# Side-chain swaps in a minibinder against a cyanobacterial hydrolase

The target is an alpha/beta fold hydrolase from Cyanophyceae, and the sequence shown may be one domain of it.

Target sequence: MSTLTKLIMAIILPEDKYVDVDGVSTRYWCLGTIDSSVLFIHGQGGAVDYWYKNVFSMAERHQAYTLDWAGSGKTDKPSATYGLDDVTQFIIRFMDVVGLSHSTLVAGSVGGMLALKKASTLILWGRQDRAFPVSHAEIARNRIPDSQLKVFEECGHLPYLEYADEFNTTVLEFLWT

Starting binder sequence: GLYDAVREVIEAMRALGIPVTFEPERFHDYYSSPESFQVVFVFELDRYGLLTPAVRRTPRFKRLERAFDELMEVWRREQ

Structure prediction before any mutation:
């Protein structure tokens, strides 16, 4: 059995769900209770799949959401160009459609550039990220009201994959405060 | 070396229709651990519909599998 086949068999994913967001068939995951919500936002080129090590842990005590925003993952890819403002409005509309009036927002790396007024925000970044330097995280923290920044010291571009257990603990601690 | 192995993976992905846009020299900008790369690699193949049995039997996909295995072997030796 090839290394790739063994890897595919070991990955456990939530059920894909779909909802219409202004004509865009939008893939999302939703797990857990409805008492309190956390919404994970992928960065450029990402997808819900990147959170597969995180969402089950969150679902034990919270309702965990994540989506492929327009043009990403398995969500529809409209021909119109989506800029940062368009992505932000898309996420706001998604929240309205699924009934999220308020949520804690968790964003890694590039995803931390999205400022949503409906959310307290936790920004997570690897110190050794050479794709997007940690100075970008500090700028985002300074510009986003009601936000906190956690930097993982020996971590690159993908803290939620590289340090999943510590990532999950950090998010859960933020949600308790 | 490592970047030659990365280049072969990129070329094999492009032959299957995945639009890879970074240069091999930038690989570690995005991927600092083999484990995180492995799962991202699977998610990219799934995104482009390349994990079906029909596609996985093709010579182009087998080229990609060999390139992936070589990259993992080279990378682990260098850690």
């Amino acid at each position: 059995m090839s290394t790739l086949t063994k890897l595919i068999m070991a990955i456990i994913l939530p059920e894909d769900k779909y909802v219409d967001v202004d004509g865009v068939s939008t893939r999302y995951w939703c797990l857990g209770t409805i008492d309190s919500s956390v919404l994970f936002i992928h960065g450029q080129g990402g997808a819900v799949d990147y959170w597969y090590k995180n969402v089950f842990s969150m679902a034990e005590r919270h309702q965990a959401y994540t989506l492929d925003w327009a043009g990403s993952g398995k969500t529809d890819k409209p021909s119109a160009t989506y800029g940062l403002d368009d992505v932000t409005q898309f996420i706001i509309r998604f929240m309205d459609v699924v009934g999220l009036s308020h949520s804690t927002l968790v964003a890694g790396s590039v995803g931390g550039m999205l400022a949503l007024k409906k959310a307290s925000t936790l920004i997570l970044w690897g110190r050794q990220d050479r794709a997007f330097p940690v100075s970008h995280a500090e700028i985002a923290r300074n510009r986003i009201p009601d936000s906190q920044l956690k930097v993982f010291e020996e971590c690159g571009h993908l803290p939620y994959l590289e340090y999943a257990d510590e990532f999950n603990t950090t998010v859960l601690e933020f949600l308790w405060t | 070396g490592l970047y030659d192995a990365v280049r072969e993976v990129i070329e094999a992905m492009r032959a299957l229709g995945i639009p890879v846009t970074f240069e091999p020299e930038r690989f570690h900008d995005y991927y600092s651990s083999p484990e995180s790369f492995q799962v991202v690699f699977v998610f990219e193949l799934d995104r482009y519909g390349l994990l079906t049995p029909a596609v996985r039997r093709t010579p182009r996909f087998k080229r990609l599998e060999r390139a992936f295995d070589e990259l993992m072997e080279v990378w682990r030796r260098e850690q």

All structures and outcomes here are computed rather than measured, so real binding may differ.

## The loop at 29–32 and the adjoining helix

With D29->R, predicted binding to the target stays about where it was. In the starting design, the binder's loop residue D29 lies against target R130, forms a salt bridge with it and makes a backbone hydrogen bond with target A131. Arginine gives up the salt bridge but keeps the other two contacts. Since even a charge reversal is tolerated, the ion pair seems to contribute little, as is common for salt bridges exposed to water. The swap is not carried forward.

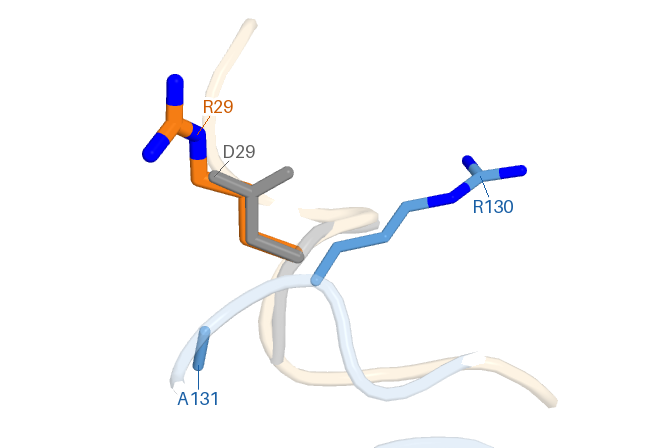
D29->R beside target R130 and A131, with the old side chain in gray, the new one in orange and target residues in blue. Throughout, dashed lines are the polar contacts of just the one model drawn; the text counts only contacts that most of the models share.

D29->F/S36->E/V40->L likely disfavors complex formation relative to the starting design. F29 still touches target R130 but has neither the salt bridge nor the backbone bond, and the binder's Y30 and Y31 lose their contacts with target A131 and L158. In helix 2, L40 adds target L158 and L161 to the Y50 contact that valine made. E36, however, trades serine's contact with L161 for L158 and E162, placing two negative charges close together. Repulsion and a loosened loop may outweigh the extra packing, though no single swap can be blamed. The starting design remains the best so far.

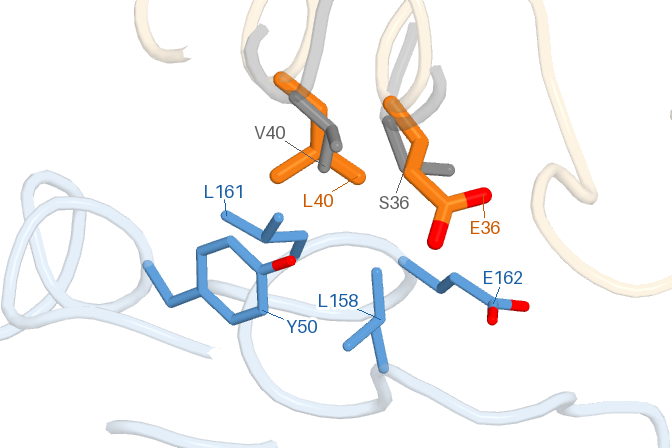
S36->E and V40->L with target Y50, L158, L161 and E162.

The binder with D29->E/Q38->M/E44->Y is a stronger predicted hit than the starting design. E29 rests against target R130 without the salt bridge or the bond to A131, again suggesting that the ion pair is dispensable. In helix 2, M38 keeps glutamine's contact with target L7 and also reaches T3, a plausible fit for a flexible, nonpolar side chain. Y44 only grazes target G45 and Y50, much as glutamate grazed G45. Elsewhere, the binder's Y30 gains target H157 and its S36 shifts from L161 to E162, while F41 and V42 lose contact with target L4 and I8, respectively. The gain cannot be assigned to one swap, and all three are carried forward in the new best design so far.

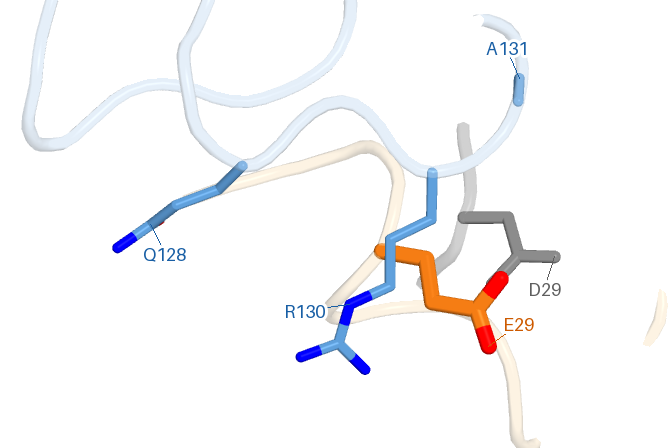
D29->E with target Q128, R130 and A131.

## Contacts with the target's N-terminal helix

Under E35->R/L45->M/L51->S, the interface is predicted to become much weaker than in the best design so far. The binder's E35, in helix 2, lay against target L7, whereas R35 merely brushes T3. Position 45 makes only glancing contact either way, with target L4 as leucine and I8 as methionine. The binder's loop residue L51 packed against target I8, which the small, polar serine hardly reaches. The binder's F68 also loses target L7, and its R47 loses a salt bridge with target D49. Poorer cover of the hydrophobic face of the target's N-terminal helix is a reasonable explanation, and the swaps are dropped.

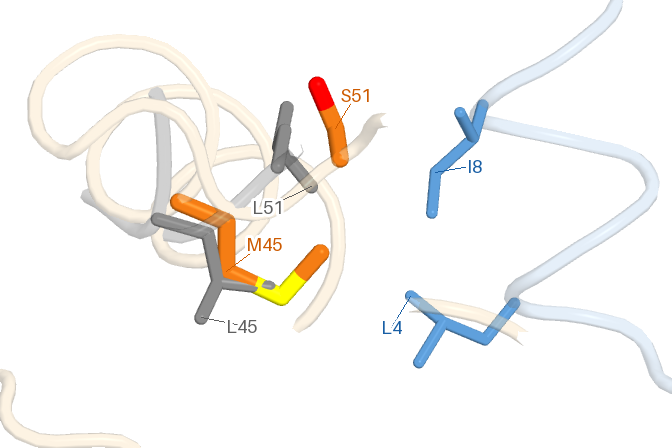
L45->M and L51->S with target L4 and I8.

Introducing E35->Q/R56->Q/F68->L brings a steep decline in predicted binding. Neither glutamine holds a steady contact, whereas E35 lay against target L7 and R56, in helix 3, skimmed T5 and I8. In helix 4, the ring of the binder's F68 spanned target L4 and L7, but the smaller leucine reaches only L4. Each swap removes some contact with the same target helix, so the losses may add up. None is kept.

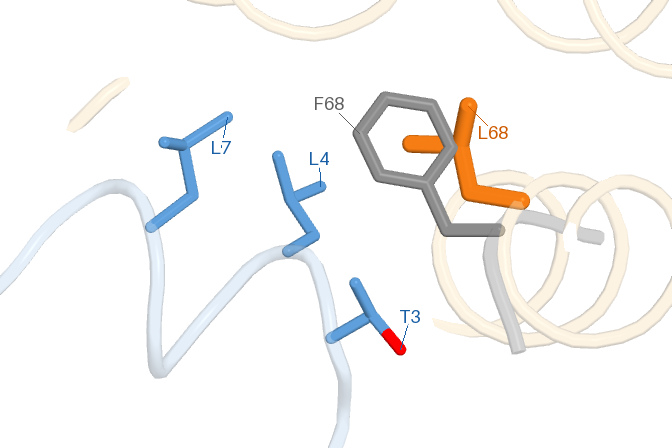
F68->L with target T3, L4 and L7.

## The core of helix 2

With V39->Y/F43->R/L64->M, predicted binding gets far worse. The binder's V39 sat against target I11 and Y52. Tyrosine keeps both, adds D49 and L161, and forms a hydrogen bond to the backbone of D49. One turn along, the binder's F43 lay among target I11, D49, Y50 and Y52. Arginine retains only D49, forming a salt bridge with it but also approaching the positive charge of target K74. In helix 4, M64 has a looser hold on target L4 than leucine did. The new polar bonds apparently do not make up for the lost nonpolar packing, though the three effects cannot be separated. The variant is set aside.

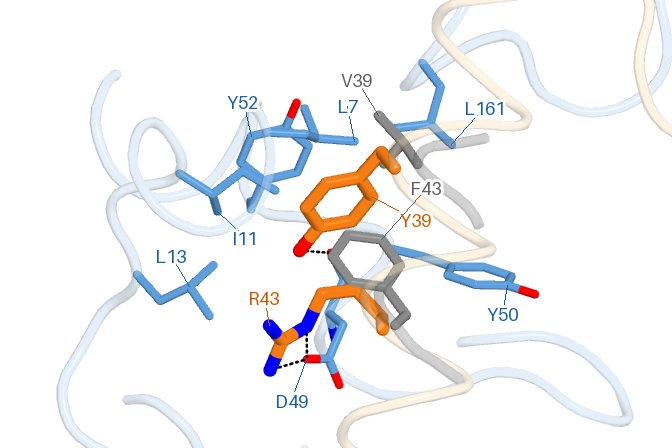
V39->Y and F43->R with target L7, I11, L13, D49, Y50, Y52 and L161.

V42->P likely disfavors complex formation to a large degree. The binder's V42 packs against target L7 and I11, and proline contacts I8 and I11 instead. Other contacts rearrange: the binder's E29, V39 and F43 gain some, while its Y30 loses target H157, S32 loses a backbone hydrogen bond to E162, and V39 loses I11. These exchanges alone hardly account for so large a drop. Proline lacks the amide hydrogen needed for helical hydrogen bonding, so it probably distorts helix 2 in the middle of the binding surface. Valine is retained.

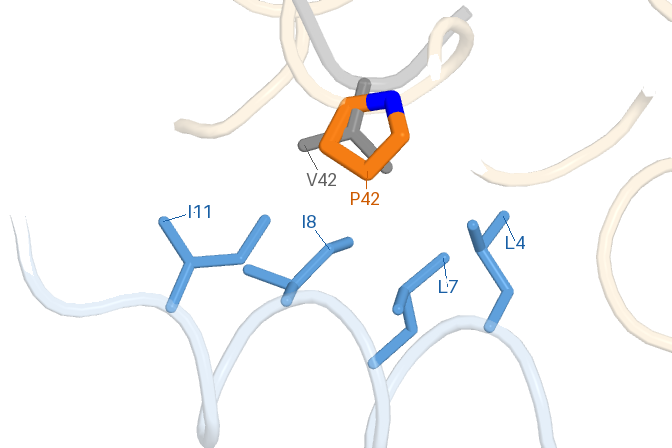
V42->P with target L4, L7, I8 and I11.

The binder with F43->L is a stronger predicted hit than the best design so far. Leucine keeps the ring's contacts with target I11, D49 and Y50 and gives up Y52. Around it, the binder's V39 exchanges target I11 for L161, V42 regains I8, and R47 gains A47, although S32 and S36 each lose a contact with target E162. A somewhat smaller side chain that is still hydrophobic may let helix 2 settle more closely against the target. This swap is carried forward, making a new best design so far.

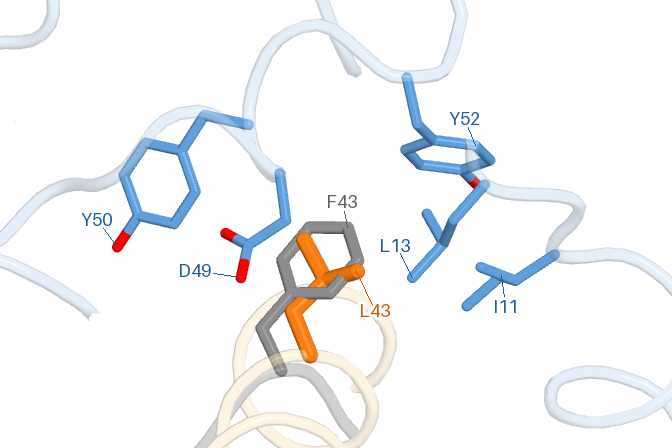
F43->L with target I11, L13, D49, Y50 and Y52.

Under E35->R/V39->A/E65->V, the modelled interface becomes much weaker. Position 35 exchanges a faint contact with target L7 for one with T3. The binder's V39 packed against target Y52 and L161, whereas the short alanine only grazes L7 and Y52. In helix 4, E65 formed hydrogen bonds with target S2 and T5 and lay against L4. Valine cannot make those bonds and scarcely reaches S2 and L4. The binder's F68 also loses target T3 and L7, and its D69 loses packing against S2. Both helices appear to lose some grip, and the swaps are discarded.

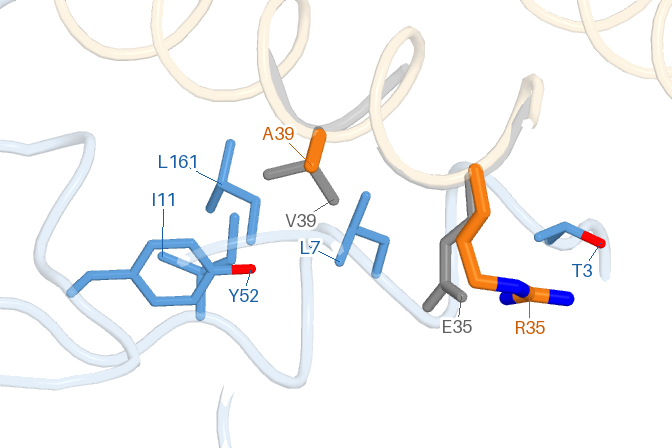
V39->A and E35->R with target T3, L7, I11, Y52 and L161.

## Loop and helix positions across the binder

Introducing F22->L gives no real shift in predicted binding. This binder loop position has no steady contact with the target as either residue, and the swap preserves its hydrophobic character, which fits the neutral result. The best design so far keeps F22.

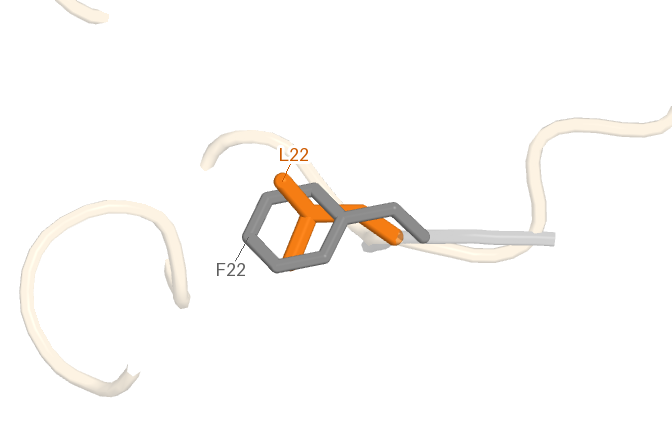
F22->L, with no target residue near enough to be drawn.

With Y31->D/E35->D/L43->V, predicted binding gets much worse. The complex no longer has a reliable modelled arrangement, so the new contacts cannot be described. Before the swaps, the binder's Y31 packed against target L158, E35 brushed L7, and L43 lay against I11, D49 and Y50. Aspartate is a poor partner for a leucine, and valine is shorter than leucine and less suited to a helix. Any of these changes could contribute, and none is kept.

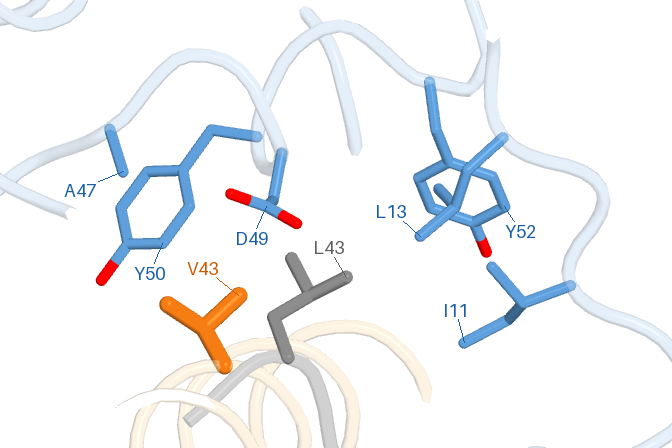
L43->V with target I11, L13, A47, D49, Y50 and Y52.

T52->S likely disfavors complex formation. Neither residue at this binder loop position touches the target steadily, and the only change elsewhere is added packing between the binder's E65 and target S2. The contacts do not explain the decline. Threonine stays.

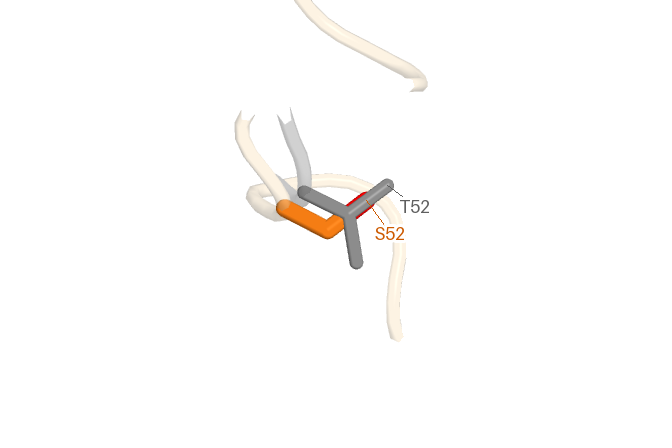
T52->S, with no target residue close enough to be shown.

The binder with D69->V is a far weaker predicted hit than the best design so far. The binder's D69, in helix 4, lies against target S2 and forms hydrogen bonds with both the backbone and the side chain of T3. A carboxylate suits the start of a helix, where backbone amides lack partners. Valine offers no side-chain acceptor and makes no steady contact. The binder's E65 also loses its bond to target S2, M72 loses T3, and Y44 loses a bond to the backbone of target G45. This lone swap suggests that D69 anchors helix 4 to the target's N-terminus, and aspartate is retained.

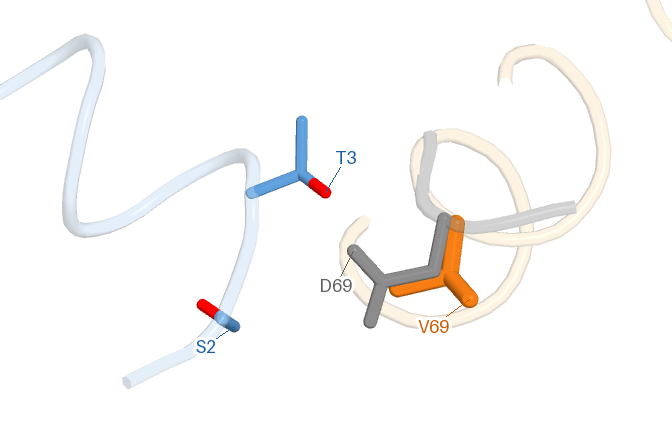
D69->V with target S2 and T3.

Under Y30->F, the interface is expected to become neither stronger nor weaker. Both rings pack against target A131 and H157, and the backbone hydrogen bond between this binder loop position and H157 persists. The tyrosine hydroxyl therefore appears unnecessary. The best design so far keeps Y30.

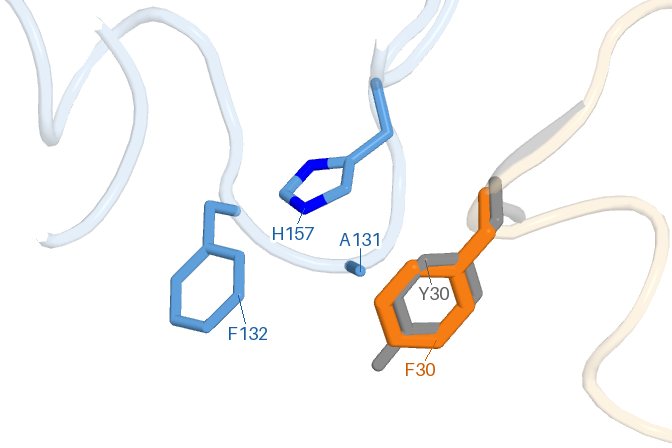
Y30->F with target A131, F132 and H157.

Introducing L43->H brings a large decline in predicted binding. Leucine packed against target I11, D49 and Y50, but with histidine the binder's placement is too uncertain to assign contacts. Bulk alone is an unlikely cause, since the larger phenylalanine was accommodated. More plausibly, the polar imidazole is costly to bury against I11 and Y50, which also fits the poor result of the variant containing R43. Leucine is retained.

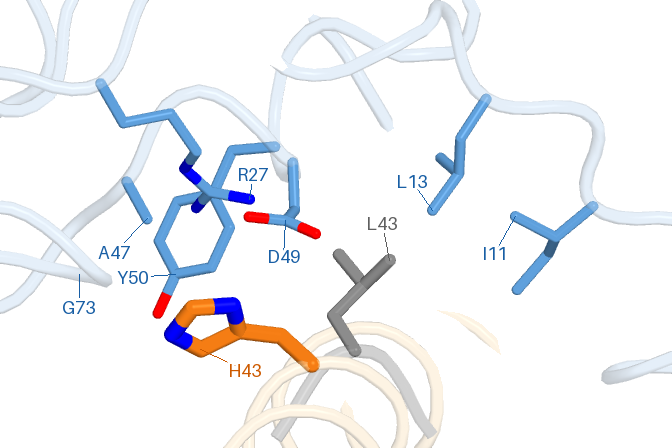
L43->H with target I11, L13, R27, A47, D49, Y50 and G73.

## What the target wants from a binder

The best design overall carries D29->E/Q38->M/F43->L/E44->Y. It is predicted to bind far better than the starting design, and its interface is modelled with confidence.

Final binder sequence: GLYDAVREVIEAMRALGIPVTFEPERFHEYYSSPESFMVVFVLYLDRYGLLTPAVRRTPRFKRLERAFDELMEVWRREQ

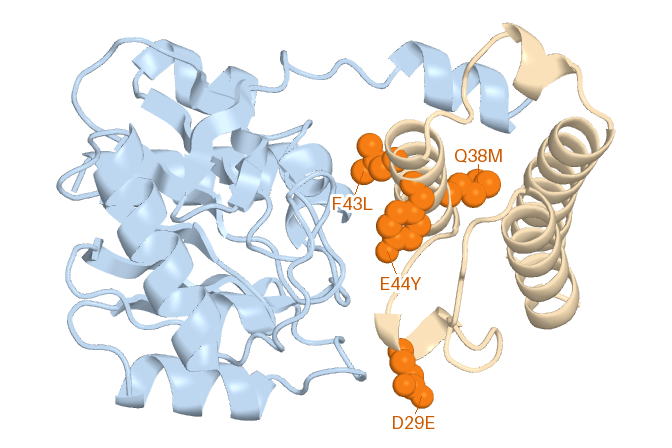
The final complex, with the target in pale blue, the binder in pale orange and side chains that differ from the start as orange spheres.

The predictions favor an unbroken helix 2 with a nonpolar face of medium-sized side chains. The binder's V39 meets target Y52 and L161, V40 meets Y50, and V42 meets L7, I8 and I11. At binder position 43, against target I11, D49 and Y50, leucine is preferred to phenylalanine. R47 borders this face and pairs with target D49. M38 and Y44 belong to the favored design, but their individual value is unresolved.

Along the target's N-terminal helix, the predictions favor hydrophobic cover with hydrogen bonds at its tip. The binder's L51 and R56 lie against target I8, while F61, L64 and F68 cover L4, and F68 also reaches T3 and L7. The acidic E65 and D69 bond to target S2, T3 and T5, with the clearest evidence for D69.

In the binder's loop, the predictions accept either sign of charge at position 29 and either tyrosine or phenylalanine at 30. Packing and backbone bonds near target R130, A131 and H157 seem to matter more than a salt bridge. The binder's Y31 covers target L158, and S32 bonds to E162.

The predictions argue against proline at binder position 42, histidine at 43, valine at 69 and, for unclear reasons, serine at 52. With less certainty, because these swaps came in groups, they also disfavor arginine or valine at 43, an acid at 36 beside target E162, alanine or tyrosine at 39, replacing E35 or E65, and smaller side chains at 31, 51 and 68.